Scientist: The target is the flagellar protein FliT, and the binder is a nanobody, numbered sequentially rather than by an antibody scheme.

Target sequence: MSLNRVTSSQVKDSETRAYCNELVSLIADSEDWDIEQALNIHNQLDTYMGESLKHNQSFYSESELEFLIAFLAKLSTIFDSEKQKLAIEIIKKQKSKGAVSKYKSNI

Starting nanobody: QLQLVESGGGLVQAGGSLRLSCTASGSTDNMGWFRQGPGKEREFVAYIRLEDGSTYYADSVKGRFTISRDNAKNTLYLQMNSLKSEDTAVYYCAAGTRPLSFMGGVWGKGTRVTVSS

In silico complex, binder last:
């Protein structure tokens, strides 16, 4: 799963583009990216887009809205996958921890 | 709290039509359809903004699919025409409060659409 850098031909507004590309840069690194930091950037982007549309319903073109909706949908999939991966790792740690505890009590 | 129930999926021949429904258990904001084909990631299909009724579509379905909403029934529709084998997927309804994002939103369990040649 990957996000691609957002260009000025896809999204003209530089601040929207900067938020998107901050997310791309954060997530493009491997398994060490911080889901909490990425969620925070997403929430800032969401707030900025919401306020921009509230002030001007035509702030984004129709093609830009379609692009942004698709980008955010892909981001949501990436977040869901990462959350599930982290939950699985927590369960594995709990099972390993329980097995070690059983070993210690037998000794 | 909010629950979404999809219906209307089934088996249909290529070139045929289906209409999917998604009934919400309460008031909703922005809604959309997503789909997940065999061995594929979930992808965006169509979106409707409750505030002004604006609609947006993925390029792959534009001109063939129509999203609409009956506000009185809290029901979202997806009319799918000129169906192709590549439209075979589980279709999910989503609802959220964010302007363009469904992150943290509510999702249905999906309805299966199979398009045969």
């Amino acid at each position: 799963m990957s996000l691609n850098r957002v260009t000025s031909s896809q999204v003209k507004d530089s601040e929207t583009r900067a938020y998107c590309n901050e997310l791309v840069s954060l997530i493009a690194d491997s398994e060490d990216w911080d889901i909490e930091q990425a969620l925070n950037i997403h929430n800032q982007l969401d707030t900025y887009m919401g306020e921009s549309l509230k002030h001007n319903q035509s702030f984004y073109s129709e093609s830009e809205l379609e692009f942004l909706i698709a980008f955010l949908a892909k981001l949501s999939t990436i977040f869901d996958s990462e959350k599930q991966k982290l939950a699985i790792e927590i369960i594995k740690k709990q099972k390993s921890k329980g097995a070690v505890s059983k070993y210690k009590s037998n000794i | 709290q909010l629950q979404l129930v999809e219906s209307g999926g089934g088996l249909v021949q290529a070139g045929g039509s289906l209409r999917l429904s998604c009934t919400a258990s309460g008031s909703t904001d922005n809604m959309g359809w997503f789909r997940q084909g065999p061995g594929k990631e979930r992808e965006f299909v169509a979106y409707i903004r409750l505030e002004d009724g604006s609609t947006y579509y993925a390029d792959s379905v534009k001109g063939r699919f129509t999203i609409s909403r009956d506000n009185a029934k809290n029901t979202l529709y997806l009319q799918m025409n000129s169906l192709k084998s590549e439209d075979t997927a589980v279709y999910y309804c989503a609802a959220g409060t964010r302007p363009l994002s469904f992150m943290g939103g509510v999702w249905g369990k999906g309805t299966r659409v199979t398009v045969s040649s």

What is the site like?

Colleague: It is mostly helical. FliT's hydrophobic Met49, Leu65, Leu68, Ile69, Leu72, Leu75 and Phe79 lie alongside polar His42, Asn43 and Ser76 and acidic Asp46, Glu62 and Glu66. Each trial mutates the template, meaning the best design so far, and is compared with it. All structures and outcomes here are computed predictions about the interface, not measurements.

Scientist: The binder's Met103 rests against FliT's His42, Leu75, Ser76 and Phe79. How would Met103Val change engagement with the target?

Colleague: Predicted engagement is about the same, so the template stays. Valine keeps those contacts except Leu75. Elsewhere, FliT's Asp46 gains hydrogen bonds to the binder's backbone but loses its salt bridge to binder Arg98. A shorter hydrophobic side chain seems sufficient here.

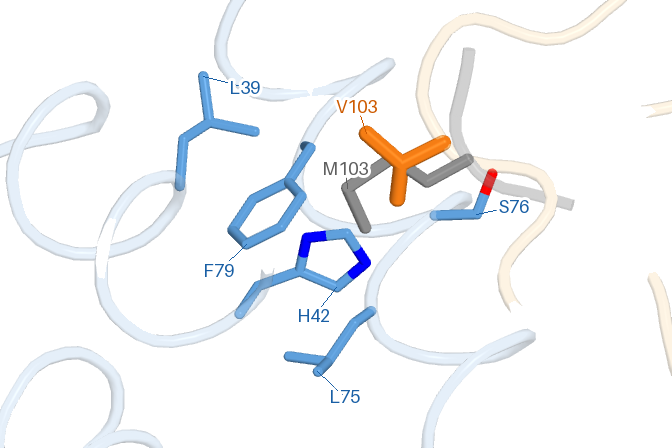
Met103Val, with the old side chain gray, the new one orange, and target residues including His42, Leu75 and Phe79 blue. Dashes in these pictures mark polar contacts in a single prediction; the text goes by what most predictions agree on, which may be fewer bonds.

Scientist: Binder Ser101 hydrogen-bonds to FliT's His42 and touches its Leu72. What does Ser101Met do to the interaction?

Colleague: It loosens the predicted interaction greatly, and the binder cannot be placed reliably. Methionine lacks serine's hydroxyl and is probably too long for the space.

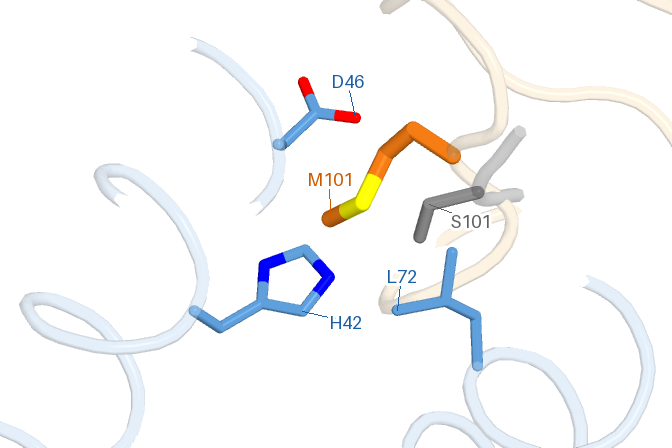
Ser101Met beside target His42, Asp46 and Leu72.

Scientist: Binder Tyr56 lies against FliT's Glu62, Leu65, Glu66 and Ile69. Is Tyr56Lys harmful or helpful to the complex?

Colleague: Very harmful, the prediction says, and no trustworthy arrangement emerges. Lysine could in principle pair with the glutamates, but the ring's broad cover of the leucine and isoleucine apparently matters more.

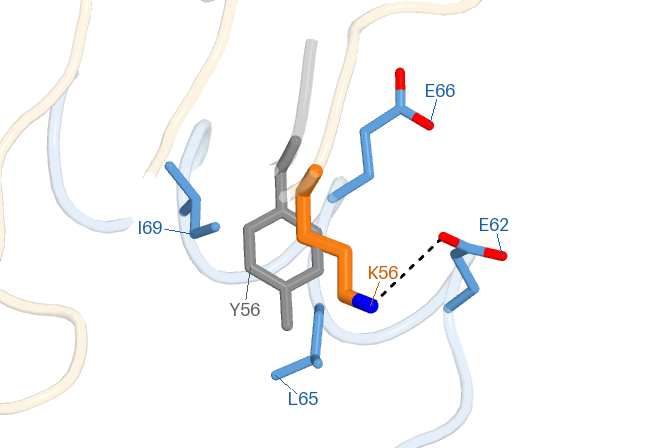
Tyr56Lys with target Glu62, Leu65, Glu66 and Ile69.

Scientist: Binder Glu51 only grazes FliT's Gln57, while binder Met103 meets the target patch around Phe79. What does Glu51Ser+Met103Val do to affinity?

Colleague: It raises predicted affinity, and both mutations enter the template. Ser51 has no stable contact, Val103 keeps methionine's partners, and the backbone of binder Phe102 gains a hydrogen bond to FliT's Ser76. Since Met103Val alone is neutral, Glu51Ser probably contributes, by itself or in combination. Shedding negative charge near an acidic site might help.

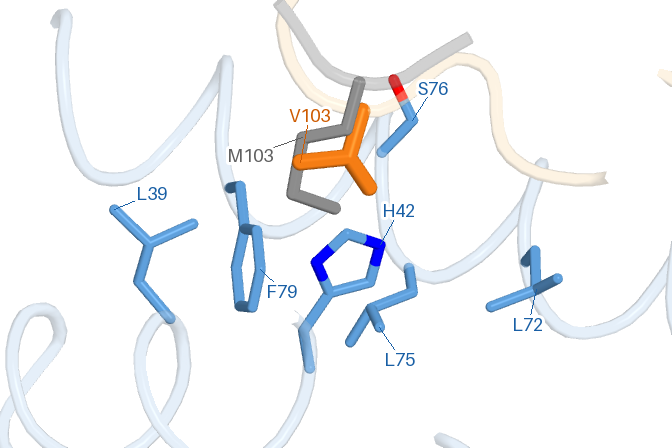
Met103Val among target His42, Leu75, Ser76 and Phe79.

Scientist: Binder Tyr47 touches FliT's Ile69. Binder Arg98 leans on the target's His42, hydrogen-bonds to its Asn43 and forms a salt bridge with its Asp46. How would Tyr47Asn+Arg98Gln change engagement?

Colleague: It weakens modelled engagement. Asn47 scarcely reaches Ile69, and Gln98 touches Asp46 with neither the salt bridge nor the Asn43 bond. Binder Arg42 gains bonds to FliT's Thr77 and Asp80, apparently too little to compensate. Either mutation could be responsible.

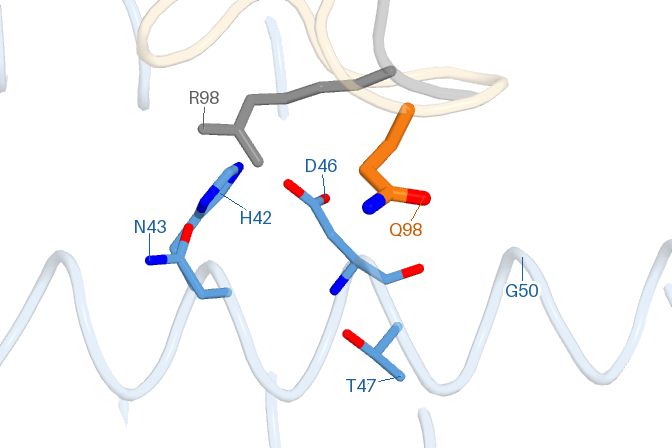
Arg98Gln near target His42, Asn43 and Asp46.

Scientist: Binder Leu100 nestles among FliT's Met49, Leu65, Leu68 and Ile69, near the salt bridge made by binder Arg98. Tell me what Arg98Glu+Leu100Phe does to the interaction.

Colleague: It is predicted to loosen it sharply. Glu98 hardly meets FliT's Asp46, and Phe100 loses Leu68. Repulsion between the acids is a likely cause, and the ring may fit poorly, but this trial cannot separate the two.

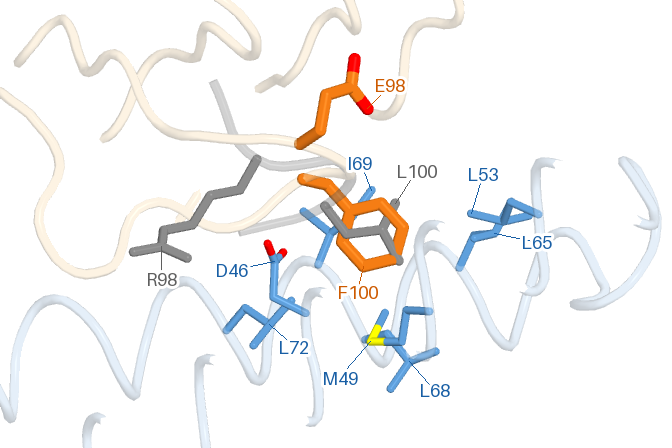
Arg98Glu+Leu100Phe with target Asp46, Met49, Leu65 and Ile69.

Scientist: Back to binder Ser101, with its hydrogen bond to FliT's His42 and contact with Leu72. Is Ser101Lys harmful or helpful?

Colleague: Severely harmful in the model, with no dependable placement of the binder. As with methionine, a long side chain replaces a small hydroxyl-bearing one, which suggests limited room, a need for that hydrogen bond, or both.

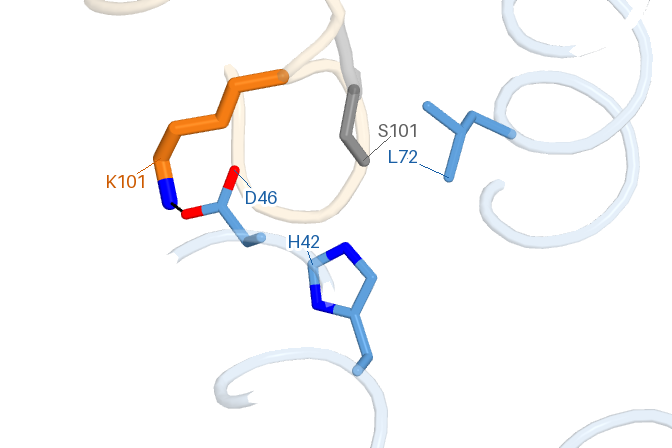
Ser101Lys beside target His42, Asp46 and Leu72.

Scientist: Binder Arg49 has no lasting target contact, while Leu100 sits in FliT's hydrophobic patch around Met49 and Ile69. What does Arg49Leu+Leu100Ser do to affinity?

Colleague: It lowers expected affinity greatly and leaves the binding geometry uncertain. Serine probably leaves that patch unfilled, although an indirect effect of Arg49Leu cannot be excluded.

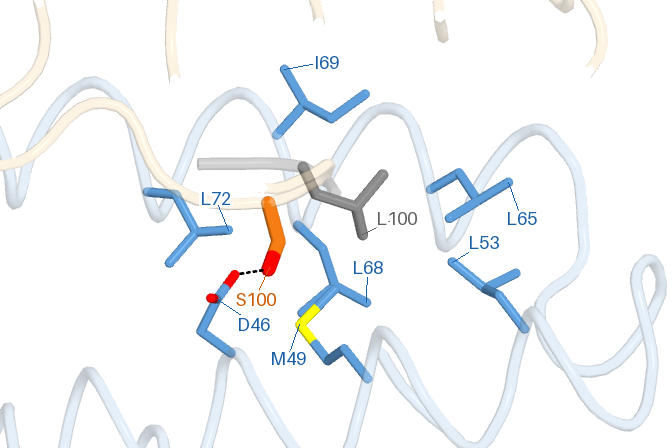
Leu100Ser with target Met49, Leu65, Leu68 and Ile69.

Scientist: Binder Val103 contacts FliT's His42, Leu75, Ser76 and Phe79. How would Val103Ser change engagement?

Colleague: Computed engagement weakens drastically, and no reliable complex emerges. Methionine and valine both serve here, so the position seems to need a nonpolar surface that serine cannot supply.

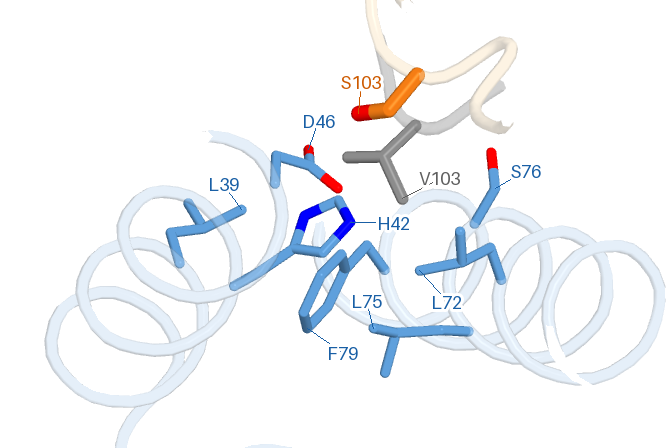
Val103Ser among target His42, Leu75, Ser76 and Phe79.

Scientist: Binder Thr97 makes no consistent contact, and Leu100 meets FliT's Met49, Leu65, Leu68 and Ile69. What does Thr97Asp+Leu100Tyr do to the interaction?

Colleague: It loosens the modelled interaction. Asp97 finds no partner either, while Tyr100 trades the target's Leu68 for Leu53. The ring may sit less snugly than leucine, though the added negative charge could also cost something.

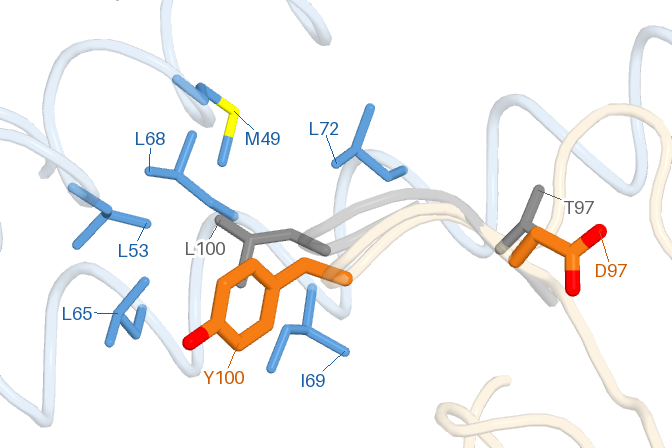
Thr97Asp+Leu100Tyr with target Met49, Leu53, Leu65 and Ile69.

Scientist: In this template, binder Tyr56 touches FliT's Leu65 and Ile69, and binder Phe102 bonds through its backbone to the target's Ser76. Is Tyr56Val+Phe102Leu harmful or helpful?

Colleague: Harmful, by prediction. Val56 keeps both partners and adds FliT's Glu66, and Leu102 keeps the backbone bond, but binder Leu100 loses the target's Met49. These shifts explain little; lost aromatic surface at either position may matter.

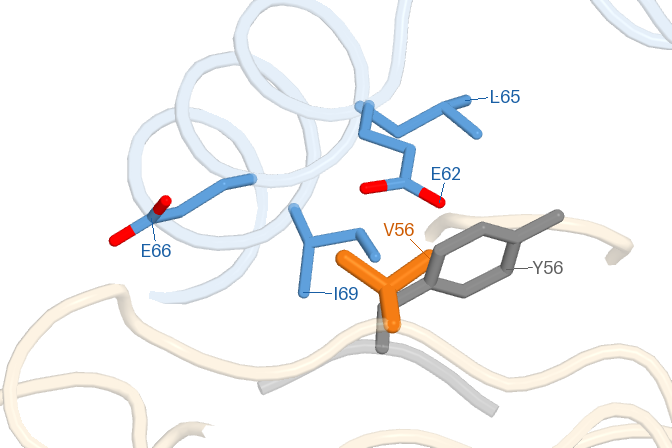
Tyr56Val with target Glu62, Leu65, Glu66 and Ile69.

Scientist: Binder Leu100 still lies among FliT's Met49, Leu65, Leu68 and Ile69. What does Leu100Ile do to affinity?

Colleague: It raises computed affinity and joins the template. Ile100 contacts FliT's Met49, Gly50 and Leu72, and its backbone hydrogen-bonds to Asp46. Binder Arg42 gains a salt bridge to the target's Asp80, though binder Phe102 loses its backbone bond. Branching nearer the backbone may seat the loop better while keeping it hydrophobic.

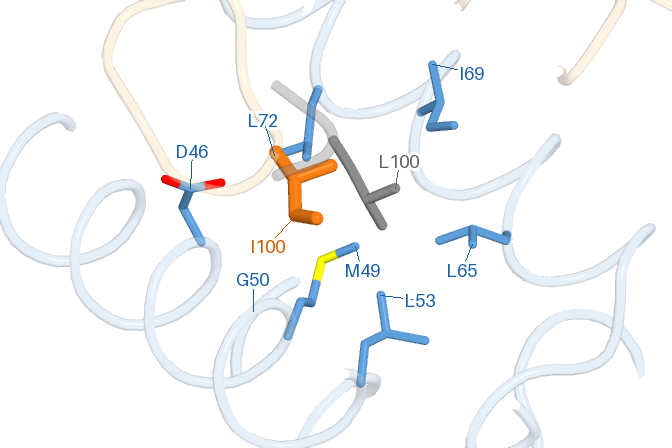
Leu100Ile with target Asp46, Met49, Gly50 and Leu72.

Scientist: With binder Ile100 now against FliT's Met49, Gly50 and Leu72, how would Ile100Lys change engagement?

Colleague: It weakens predicted engagement severely, and the binder's position becomes uncertain. Burying a charge among hydrophobic residues is probably too costly, even with the target's Asp46 nearby.

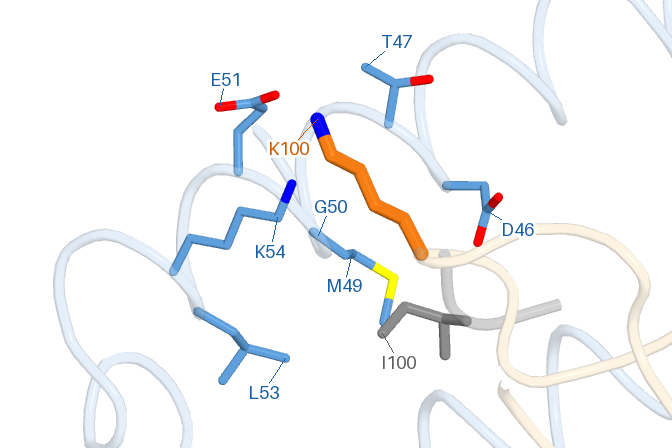
Ile100Lys laid onto the template's pose, near target Asp46, Met49, Gly50 and Leu53.

Scientist: Binder Tyr47 rests on FliT's Ile69. Say what Tyr47Phe does to the interaction.

Colleague: The predicted interaction loosens. Phe47 still touches Ile69, and binder Arg49 gains contact with the target's Leu53. The hydroxyl seems useful, but the contacts do not show why.

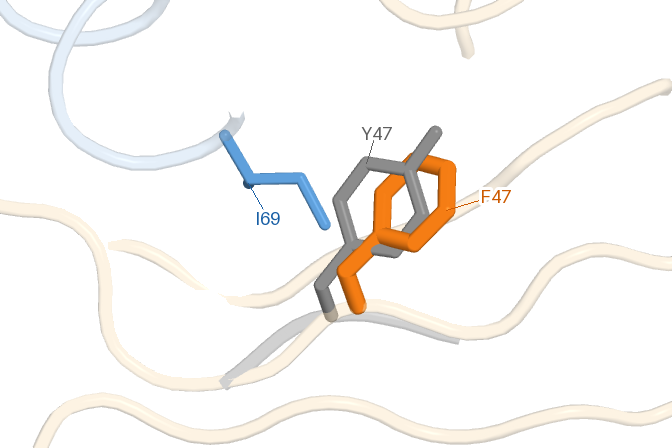
Tyr47Phe beside target Ile69.

Scientist: Binder Ile100 has its backbone bond to FliT's Asp46 and touches Met49, Gly50 and Leu72. Is Ile100Tyr harmful or helpful?

Colleague: Very harmful to the modelled complex. Tyr100 touches FliT's Met49 and Leu53, giving up Gly50, Leu72 and the backbone bond. This single mutation supports the idea that an aromatic ring is too bulky here.

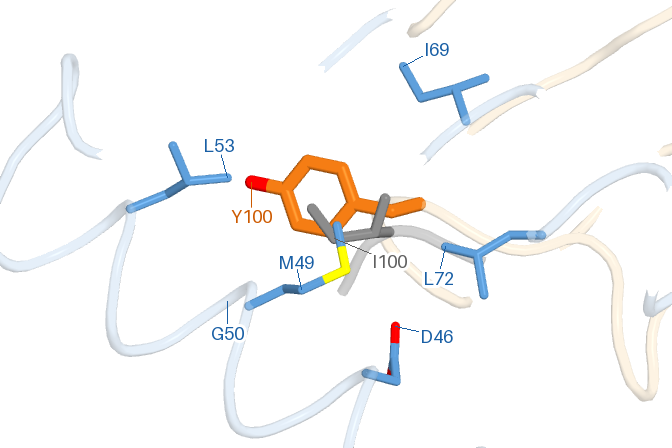
Ile100Tyr with target Asp46, Met49, Leu53 and Leu72.

Scientist: Binder Gly96 has no persistent target contact, while Ile100 holds those same partners. What does Gly96Ser+Ile100Tyr do to affinity?

Colleague: It lowers predicted affinity. Ser96 makes no stable contact, and Tyr100 reaches FliT's Met49, Leu53, Leu65 and Ile69. The loss is smaller than with Ile100Tyr alone, so serine may help indirectly by shaping the loop.

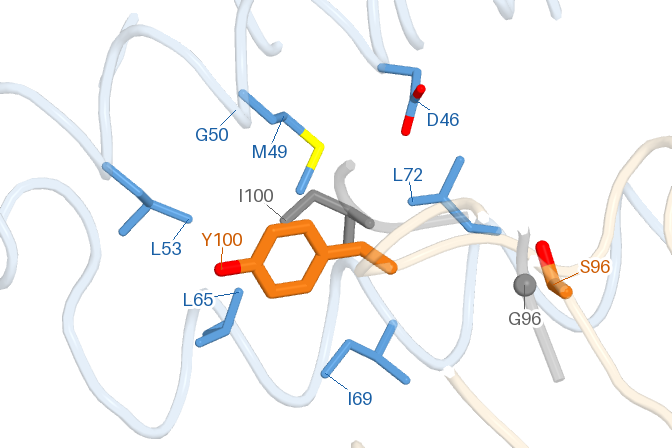
Gly96Ser+Ile100Tyr with target Met49, Leu53, Leu65 and Ile69.

Scientist: Binder Tyr56 now covers FliT's Leu65, Glu66 and Ile69, and binder Val103 meets the target's His42, Ser76 and Phe79. How would Tyr56Asp+Val103Ser change engagement?

Colleague: Expected engagement falls steeply, with no credible docking arrangement. Val103Ser is very damaging alone in an earlier template, so it may suffice. Aspartate could add to the damage by replacing a ring with negative charge near Glu66.

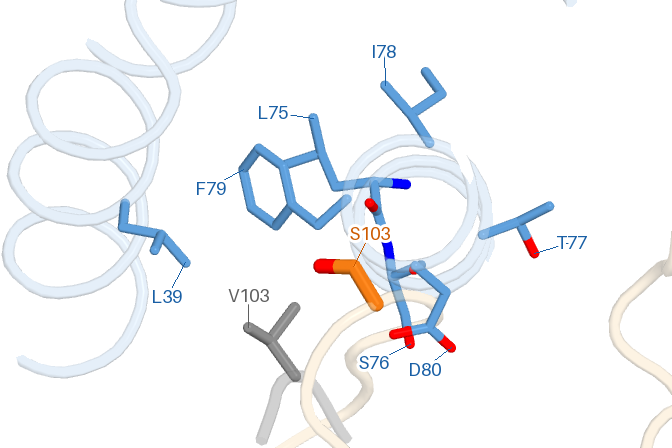
Val103Ser laid onto the template's pose, near target Leu75, Ser76 and Phe79.

Scientist: Binder Gly96 still lacks a regular partner on FliT. What does Gly96Thr do to the interaction?

Colleague: It tightens the predicted interaction, and the template takes it up. Thr96 has no stable target contact itself, but binder Tyr56, Arg98 and Ile100 gain contacts with FliT's Glu62, His42 and Ile69, respectively. Arg98 also gives up hydrogen bonds to the target's Thr47 and Asn43 backbone. Replacing flexible glycine with a branched residue may steady the loop.

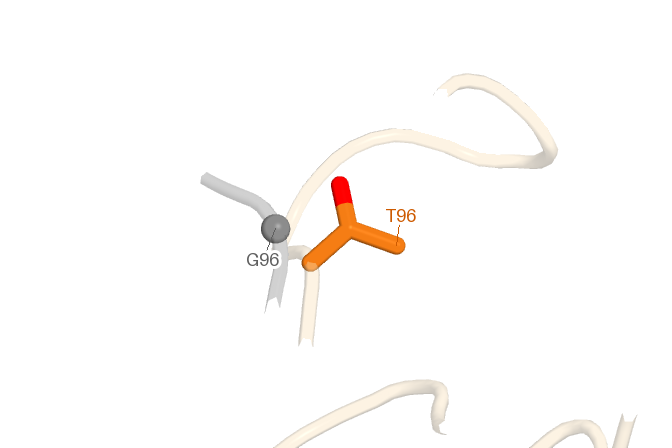
Gly96Thr, with no target residue close enough to be drawn.

Scientist: Which design is best overall?

Colleague: The one carrying Glu51Ser+Gly96Thr+Leu100Ile+Met103Val. It is predicted to engage FliT far better than the starting nanobody, and its interface is modelled with confidence.

Final sequence: QLQLVESGGGLVQAGGSLRLSCTASGSTDNMGWFRQGPGKEREFVAYIRLSDGSTYYADSVKGRFTISRDNAKNTLYLQMNSLKSEDTAVYYCAATTRPISFVGGVWGKGTRVTVSS

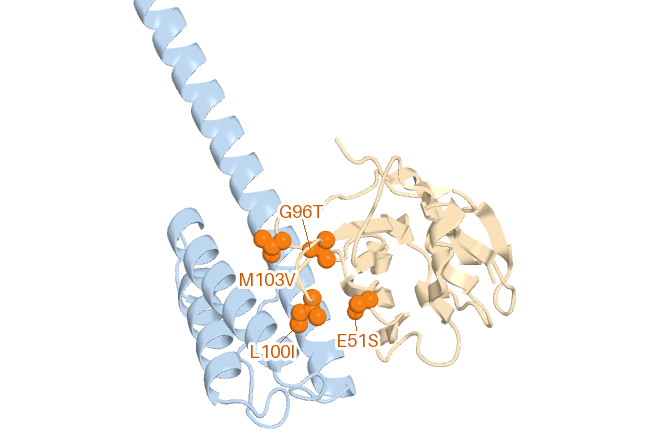
The whole final complex, with FliT pale blue, the nanobody pale orange and the side chains that differ from the start as orange spheres.

Scientist: So what does this target want from a binder?

Colleague: The predictions favor compact hydrophobic side chains flanked by well-placed polar groups, chiefly in the binder's loop from 98 to 103. At 100, isoleucine does best of those tried, finally contacting FliT's Met49, Leu65, Leu68, Ile69 and Leu72. At 103, valine or methionine covers the patch around the target's Phe79. Between them, small Ser101 hydrogen-bonds to FliT's His42, and the Phe102 backbone bonds to its Ser76. Binder Arg98 supplies a positive partner for the target's Asp46, although it is only ever replaced alongside another mutation.

Outside that loop, the predictions favor keeping binder Tyr47 and Tyr56 against FliT's Ile69. Binder Phe34 and Phe44 add hydrophobic contact, and Lys62 pairs with the target's Glu66, but no trial tests them. Threonine at binder position 96, and probably serine at 51, appear to help without direct contact.

The predictions disfavor long side chains at 101, lysine or tyrosine at 100, serine at 103, lysine at 56 and loss of the hydroxyl at 47. Acidic residues facing FliT's Asp46 or Glu66 also look risky, though that evidence comes only from paired mutations.